# Reading the interface between a minibinder and a Sphingomonas polyketide cyclase

Our target is a polyketide cyclase from Sphingomonas, or possibly one domain of it: MDTDQPPATPTWYDFRAVGPDFIETAPTRYVVTSTIAAPRQAVWDAFCDPESWPHWFPNVERVVHEGAPGIGMIRKSWVAGCVHDETMVIWDAPHAWGYIINRATQPLAAAQLELTTFDALPDGGTRVTWTLACEPLDGLTFLSADMDFPTFLKAMLDEAMGGLRRYLAGKACTQ

We start from this 77-residue helical minibinder: MTEEEKEELRRIIRQNIKDIDELLEEVKVPELKRFFQKLKKVFEKSSPDDEIVNLMLGYILRILKDMLKRMLKRMRQ

Here is the predicted structure of the unmutated complex.
């Protein structure tokens, strides 16, 4: 007899709403940097294209935008079975792209703002910097003390930039 | 939390530790290897009663496993 388990229902975790100043006022901040051999505008365009993400960012299954591009746009993302509901609060094309998390199906933090900045390099490539600012949940503070969380974020960013380089190369071939 | 839910969480923690041990055999980058070693220690110290901690740790591990699997697949092509 197969187990007659009820369907899994995800638990949603609400995040405290914060503004763009949270990037500076958050009690915790992780910063990681990578590079990609692609022009800054191409990198920016990919970040702003919700249908591109599953092709290049690790574990992204789907991204959906609601509303006009820019500050106030709602972004939903499905990442490794976690659903995020986000509001864009930083939009300085093609330099800075950032959101806060409204709610998610994983207990990431009490409040969280993620910022990505793009700097053109002299060789025509782009330096991409990912800043994750958060207020940790009480139960998760030991993770900051005991884990090198920037190493995890760096690994994700490096893999994402490699994937984006390949995606952009493939897209140019197929126009 | 019921005793059945606690037993399931204990099983999940043991499986995550075993998965990390297997990944450590494959990881060659020293910084990432150290990260997995720290992650293993956190799982070994975690309580099954600490559901939020175990969910977050499991999520991090799931992302890393899938990322490494994709990297290995690309190398074979």
């Amino acid at each position: 007899m197969d187990t007659d388990q009820p369907p899994a229902t995800p638990t949603w975790y609400d995040f405290r709403a914060v503004g763009p100043d949270f990037i500076e006022t958050a009690p915790t901040r992780y910063v990681v940097t990578s590079t990609i051999a692609a022009p800054r505008q191409a990198v920016w365009d990919a970040f702003c294209d919700p249908e591109s993400w599953p092709h290049w960012f690790p574990n992204v299954e789907r991204v959906v935008h609601e509303g006009a591009p820019g500050i106030g746009m709602i972004r939903k993302s499905w990442v490794a079975g976690c659903v995020h509901d986000e509001t864009m609060v930083i939009w300085d094309a093609p330099h800075a792209w950032g959101y806060i998390i409204n709610r998610a199906t994983q207990p990431l933090a009490a409040a969280q703002l993620e910022l990505t900045t793009f700097d053109a390099l002299p060789d025509g490539g782009t330096r991409v910097t990912w800043t994750l600012a958060c207020e940790p949940l009480d139960g998760l503070t030991f993770l900051s003390a005991d884990m090198d969380f920037p190493t995890f974020l760096k690994a994700m960013l490096d893999e994402a930039m490699g994937g984006l380089r390949r995606y952009l190369a493939g897209k140019a071939c197929t126009q | 939390m019921t005793e059945e839910e606690k037993e399931e969480l204990r099983r999940i923690i043991r499986q995550n530790i075993k998965d990390i041990d297997e990944l450590l055999e494959e990881v060659k980058v020293p910084e990432l290897k150290r990260f997995f070693q720290k992650l293993k220690k956190v799982f070994e110290k975690s309580s099954p009663d600490d559901e939020i901690v175990n969910l977050m740790l499991g999520y991090i591990l799931r992302i890393l496993k899938d990322m490494l699997k994709r990297m290995l697949k690309r190398m074979r092509q």

Now the site. The target offers a hydrophobic surface that includes P107, L108, L140, F142, M147, F152 and M156, with polar residues such as N59, D148 and E159 alongside. The binder lays its third helix across this surface and brings its second helix against the stretch from F142 to F152.

Every structure we look at is a computer model, and every outcome is a prediction drawn from such models, with nothing measured. In each round we alter the running best and compare the result with it.

## 1. L57M + M67Q

We begin with two changes on the binder's third helix. L57 only grazes the target's M147, while M67 lies against P58, A155, M156 and E159.

The modelled interaction gets weaker. M57 reaches the target's F142, L143 and M147, and the binder's R70 picks up polar links to N59 and E159. But Q67 makes only glancing contact, and the binder's I52, I60 and I63 all give up some packing. A polar amide may be a poor substitute for methionine here, though we cannot separate the two changes.

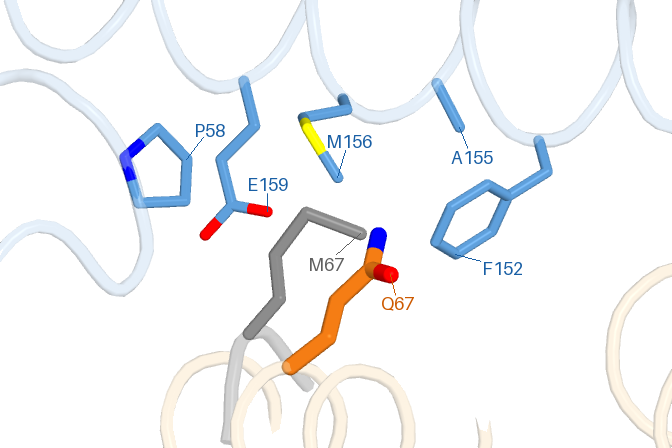
M67Q, with the old side chain in gray, the new one in orange, and target residues P58, F152, A155, M156 and E159 in blue. These views use one predicted model apiece and draw its polar contacts as dashes; some don't hold up in repeat predictions, and the text doesn't count them.

## 2. I52N

Next comes I52, early in the third helix, where it rests on the target's P107 and L140.

This change is predicted to impair binding. Asparagine keeps P107 but loses L140, so the likely cost is the hydrophobic contact that isoleucine makes with that leucine.

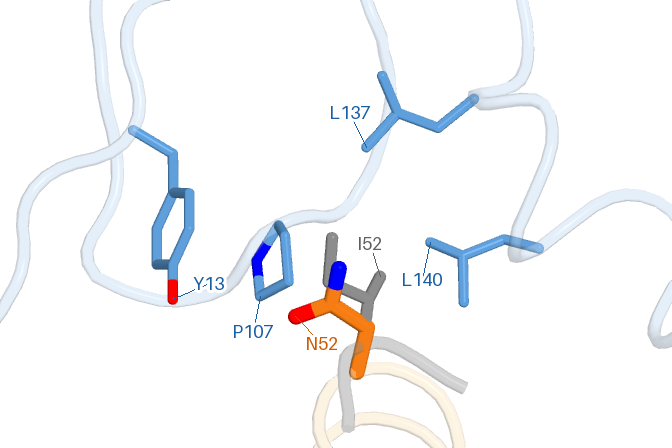
I52N beside target residues Y13, P107, L137 and L140.

## 3. L55F + M67I

The binder's L55 sits on the target's P107. We make it aromatic, and replace M67, in its patch around A155 and M156, with isoleucine.

By the model, this design is less likely to bind. No reliable arrangement of the complex emerges, so we have no new contacts to interpret, and either change could be responsible.

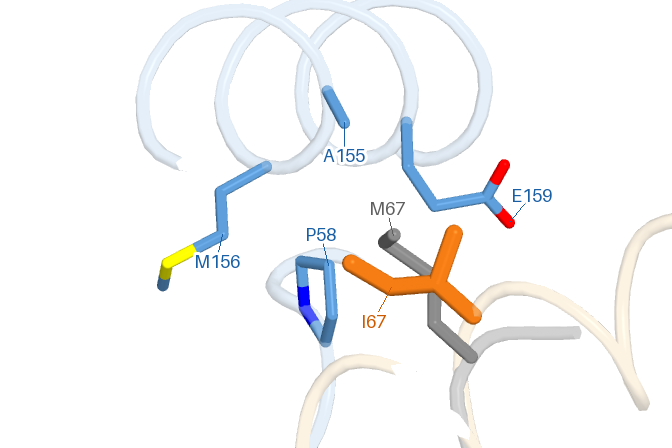
M67I with target residues P58, A155, M156 and E159.

## 4. I52Y + L55S

Both of these binder residues touch the target's P107, and I52 also meets L140. One grows and the other shrinks.

Predicted affinity falls. Y52 contacts the target's Y13 and P107 but lets go of L140, and S55 merely brushes Q106. The binder's M56 and I60 gain some packing, apparently too little to compensate. As in round 2, position 52 loses L140, although the serine may share the blame.

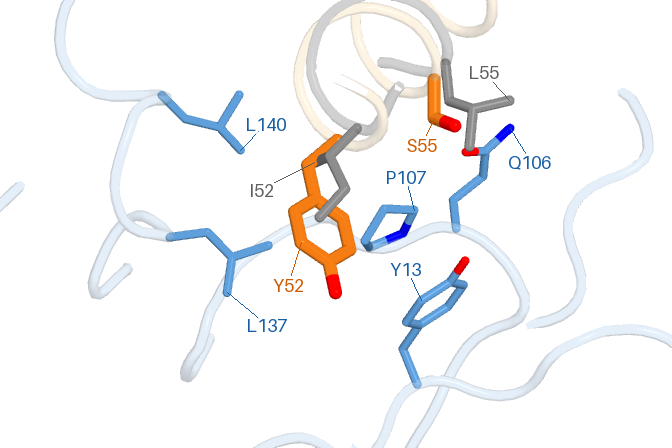
I52Y + L55S among target residues Y13, Q106, P107, L137 and L140.

## 5. V42K

Now we move to the second helix, where V42 lies against the target's F142 and M147, and swap it for a long, positively charged residue.

The modelled interaction gets much stronger, and V42K joins the running best. K42 stays on F142 and leaves M147, while the binder's M56 gains the target's L143. Lysine can plausibly lay its carbon chain on a ring and keep its charge in water. The target's acidic D146 is nearby, but no salt bridge appears, and the contacts do not fully explain so large a gain.

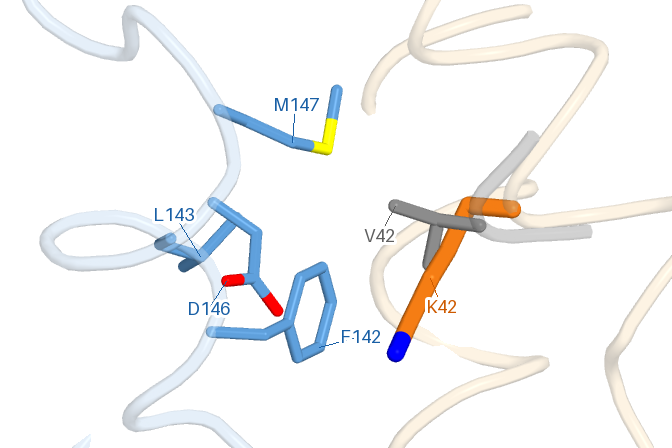
V42K near target residues F142, L143, D146 and M147.

## 6. L55F

Here is L55F by itself. In the running best, L55 touches the target's P107, and its backbone forms a hydrogen bond with Q106.

Predicted affinity is essentially unchanged, so we keep leucine. The ring lies against C82, Q106 and P107. The binder's Y59 gains V79 and a hydrogen bond to Q106 but loses L108, so gains and losses may cancel. This also casts suspicion on M67I in round 3, though that design lacked K42.

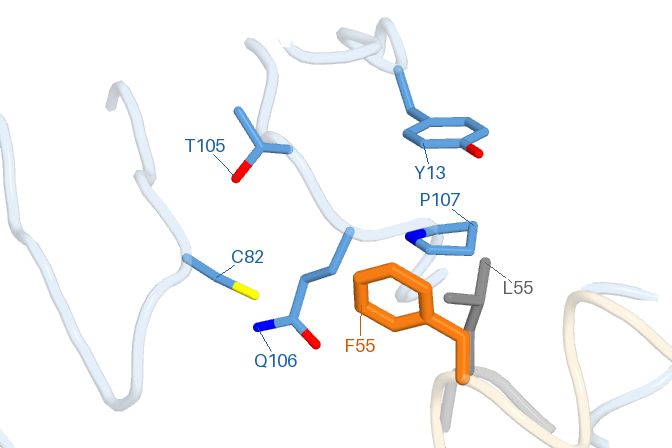
L55F with target residues Y13, C82, T105, Q106 and P107.

## 7. L32Q

L32, near the start of the binder's second helix, makes only light contact with the target's T151 and A155.

Glutamine here is predicted to weaken binding. It touches the same residues just as lightly, and the binder's M71 slips off the target's E159. Those contacts explain little. Perhaps leucine helps hold the binder's own helices in place.

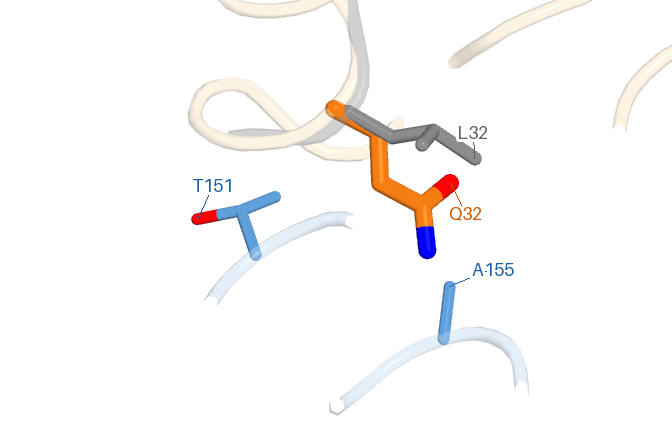
L32Q opposite target residues T151 and A155.

## 8. D66A

On the third helix, D66 rests against the target's N59 and forms a hydrogen bond with it. We trim it to a methyl group.

The modelled interaction holds about level, and the running best keeps D66. Alanine hardly reaches N59, so the bond seems dispensable. Exposed hydrogen bonds often add little, because water can satisfy both partners.

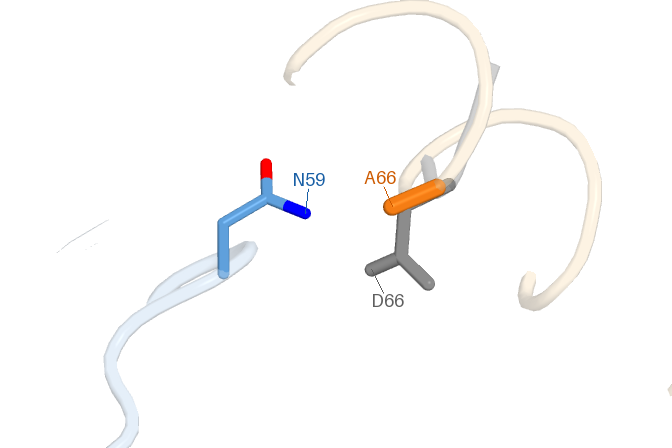
D66A next to the target's N59.

## 9. R62H + R74I

We now replace two arginines on the third helix. R62 donates a hydrogen bond to the backbone of the target's A80. R74 forms a salt bridge with E159 and lies against R166, despite their like charges.

Predicted affinity falls sharply. H62 touches A80 without the hydrogen bond, and the binder's Y59 loses A80. I74 still meets R166 but cannot pair with E159. Removing the like-charge contact seems not to make up for the lost polar links, though we cannot say which loss matters more.

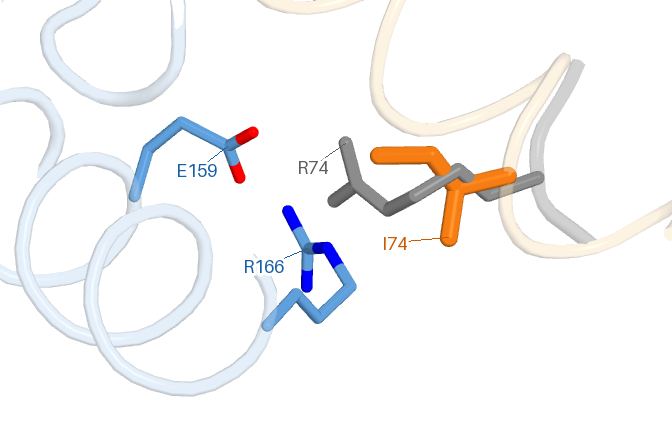
R74I facing target residues E159 and R166.

## 10. L55Y + R74L

This time R74, the partner of the target's E159, becomes leucine. L55, which sits by Q106 and P107, becomes tyrosine.

The design is far less likely to bind, by the model. Y55 contacts the target's P7, Q106 and P107, without the backbone hydrogen bond. L74 keeps only R166, and the binder's M67 and M71 also lose E159. Since phenylalanine is tolerated at 55, and this round and round 9 both remove the salt bridge, R74 is the likelier explanation. Neither round tests it alone.

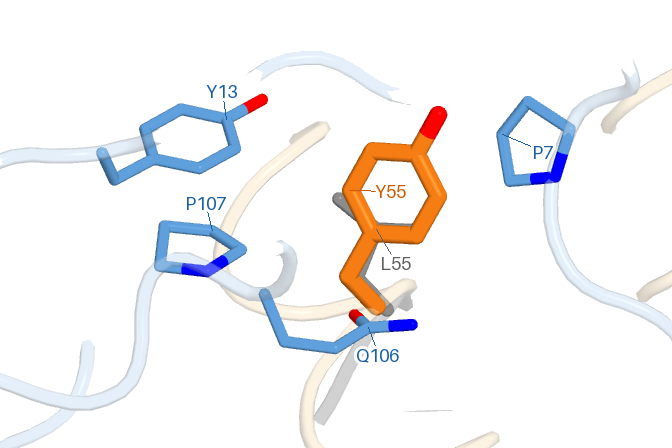
L55Y with target residues P7, Y13, Q106 and P107.

## 11. V53A

V53, on the third helix, leans on the target's F142. We shorten it to alanine.

The change makes no real difference to predicted binding, and valine stays. A53 still reaches F142, which suggests that a small nonpolar side chain is enough at this distance.

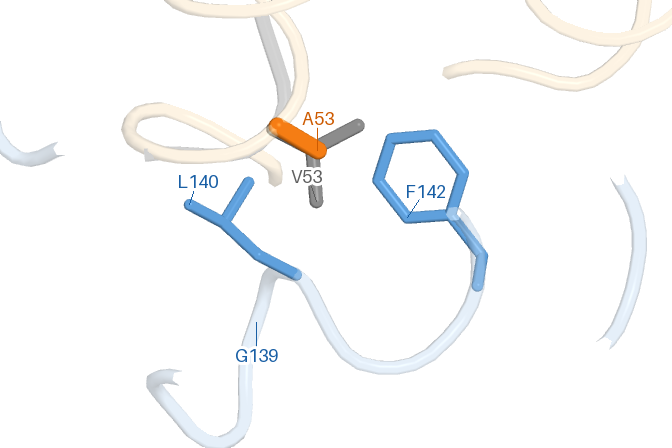
V53A beside target residues G139, L140 and F142.

## 12. L57F

One helical turn along, L57 also meets the target's F142 in the running best. We put an aromatic ring there.

The modelled interaction gets much weaker. F57 touches both F142 and L143, but the binder's L55 loses its backbone hydrogen bond to Q106, and I60 loses F149. The ring may be too bulky, shifting the helix off its other contacts. Notice that reaching an extra target residue does not guarantee a better prediction.

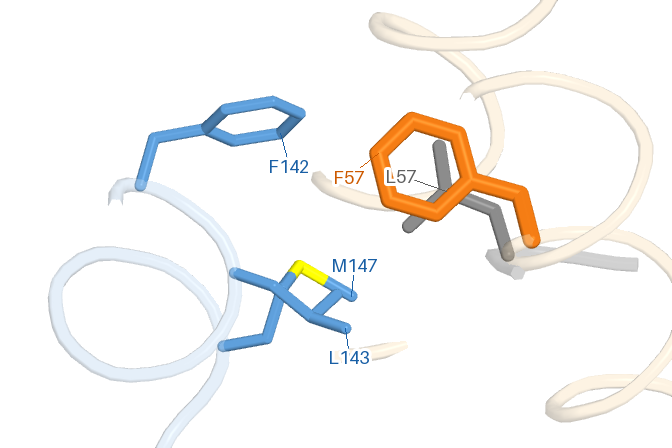
L57F against target residues F142, L143 and M147.

## 13. R34D + F35I

Back on the second helix, R34 has no lasting contact with the target, while its neighbor F35 spreads over M147, D148 and F152.

Together the changes are predicted to impair binding. D34 puts a negative charge near the target's D148. I35 touches T151 and F152 but gives up M147 and D148, and the binder's E31 settles on T151. Charge repulsion and the missing ring are both plausible causes.

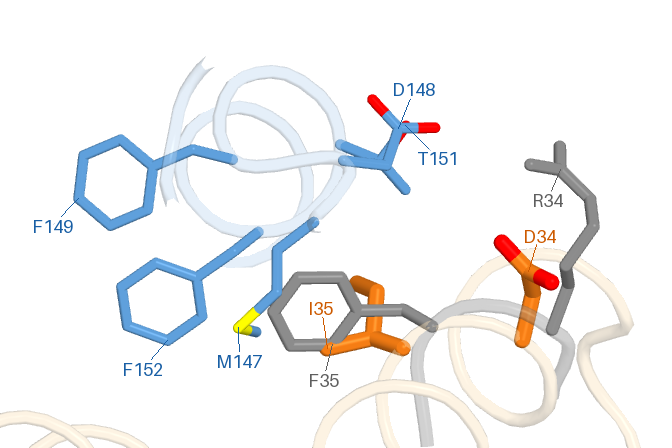
F35I + R34D with target residues M147, D148, F149, T151 and F152.

## 14. R34A

We now change R34 alone, taking a residue with no stable hold on the target down to alanine.

Predicted affinity stays about where it is, and we keep arginine. A34 makes no regular contact either. So losing the positive charge probably does not explain round 13, which leaves the added acid, F35I, or both.

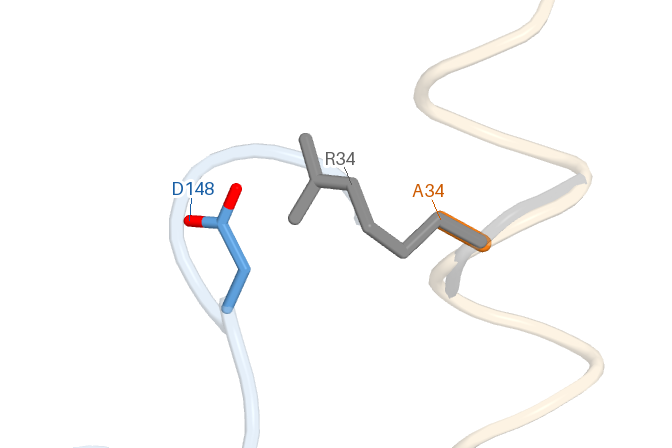
R34A and the target's D148.

## 15. L32F + M67F

Here we introduce two phenylalanines. L32 skims the target's T151 and A155, and M67 covers P58, A155, M156 and E159.

The pair is predicted to weaken binding. F32 lies against T151, F152 and A155, F67 keeps methionine's partners, and the second helix gains other contacts. Yet the start of the third helix loosens: the binder's I52 loses L140, V53 loses F142, and L55 loses its bond to Q106. Added bulk at one end may tilt the binder away at the other.

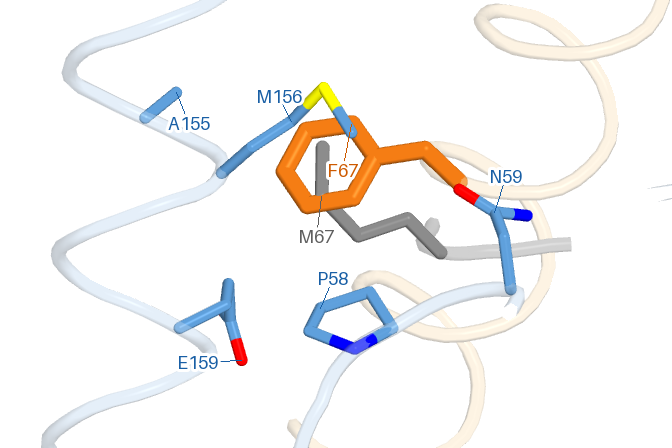
M67F among target residues P58, N59, A155, M156 and E159.

## 16. V29Y + E31D

V29, in the loop before the binder's second helix, has no consistent contact with the target. E31, just inside that helix, grazes T151.

Predicted affinity rises substantially, and both changes enter the running best. Y29 rests on the target's A155, while D31 still only grazes T151. The binder's L32 now packs against A155 too, F35 gains F149, and I63 gains A80, although L64 leaves F152. Tyrosine probably extends the interface over the small alanine, but no variant separates it from E31D.

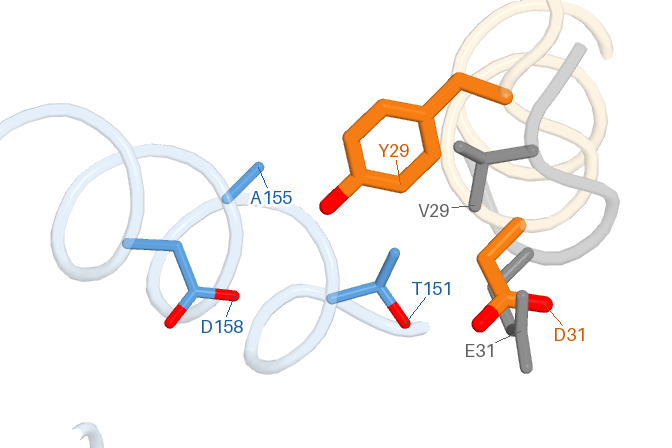
V29Y + E31D near target residues T151, A155 and D158.

## What this target wants from a binder

The best design overall carries V29Y + E31D + V42K. It has a confidently modelled interface and is predicted to bind far more strongly than the starting design.

Here is its sequence: MTEEEKEELRRIIRQNIKDIDELLEEVKYPDLKRFFQKLKKKFEKSSPDDEIVNLMLGYILRILKDMLKRMLKRMRQ

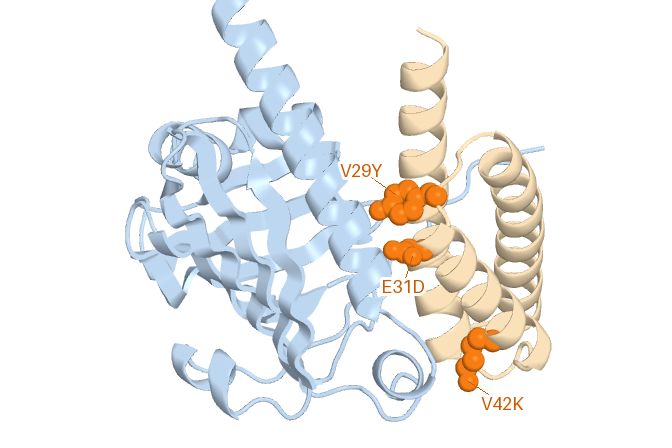
The whole final complex, with the target in pale blue, the binder in pale orange, and side chains that differ from the start as orange spheres.

The predictions favor a hydrophobic third helix with side chains of moderate size: I52 on the target's P107 and L140, L57 on F142, and flexible M67 by A155 and M156. The binder's M56, Y59, I60 and I63 fill out this face, though we never vary them. On the second helix, the models favor leucine at 32, lysine over valine at 42, and probably the ring of F35 across M147 to F152.

At the edges, they favor Y29 over the target's A155, in company with D31, and the arginines R62 and R74, which reach the backbone of A80 and the acid of E159. That support comes only from paired changes. There is more freedom at binder positions 34, 53 and 66, which each accept alanine, and at 55, which accepts phenylalanine.

The predictions argue against polar amides at 32 and 52 and an aromatic ring at 57. More tentatively, they discourage replacing M67, placing an acid near the target's D148, or trading the R74 salt bridge for a hydrophobic contact.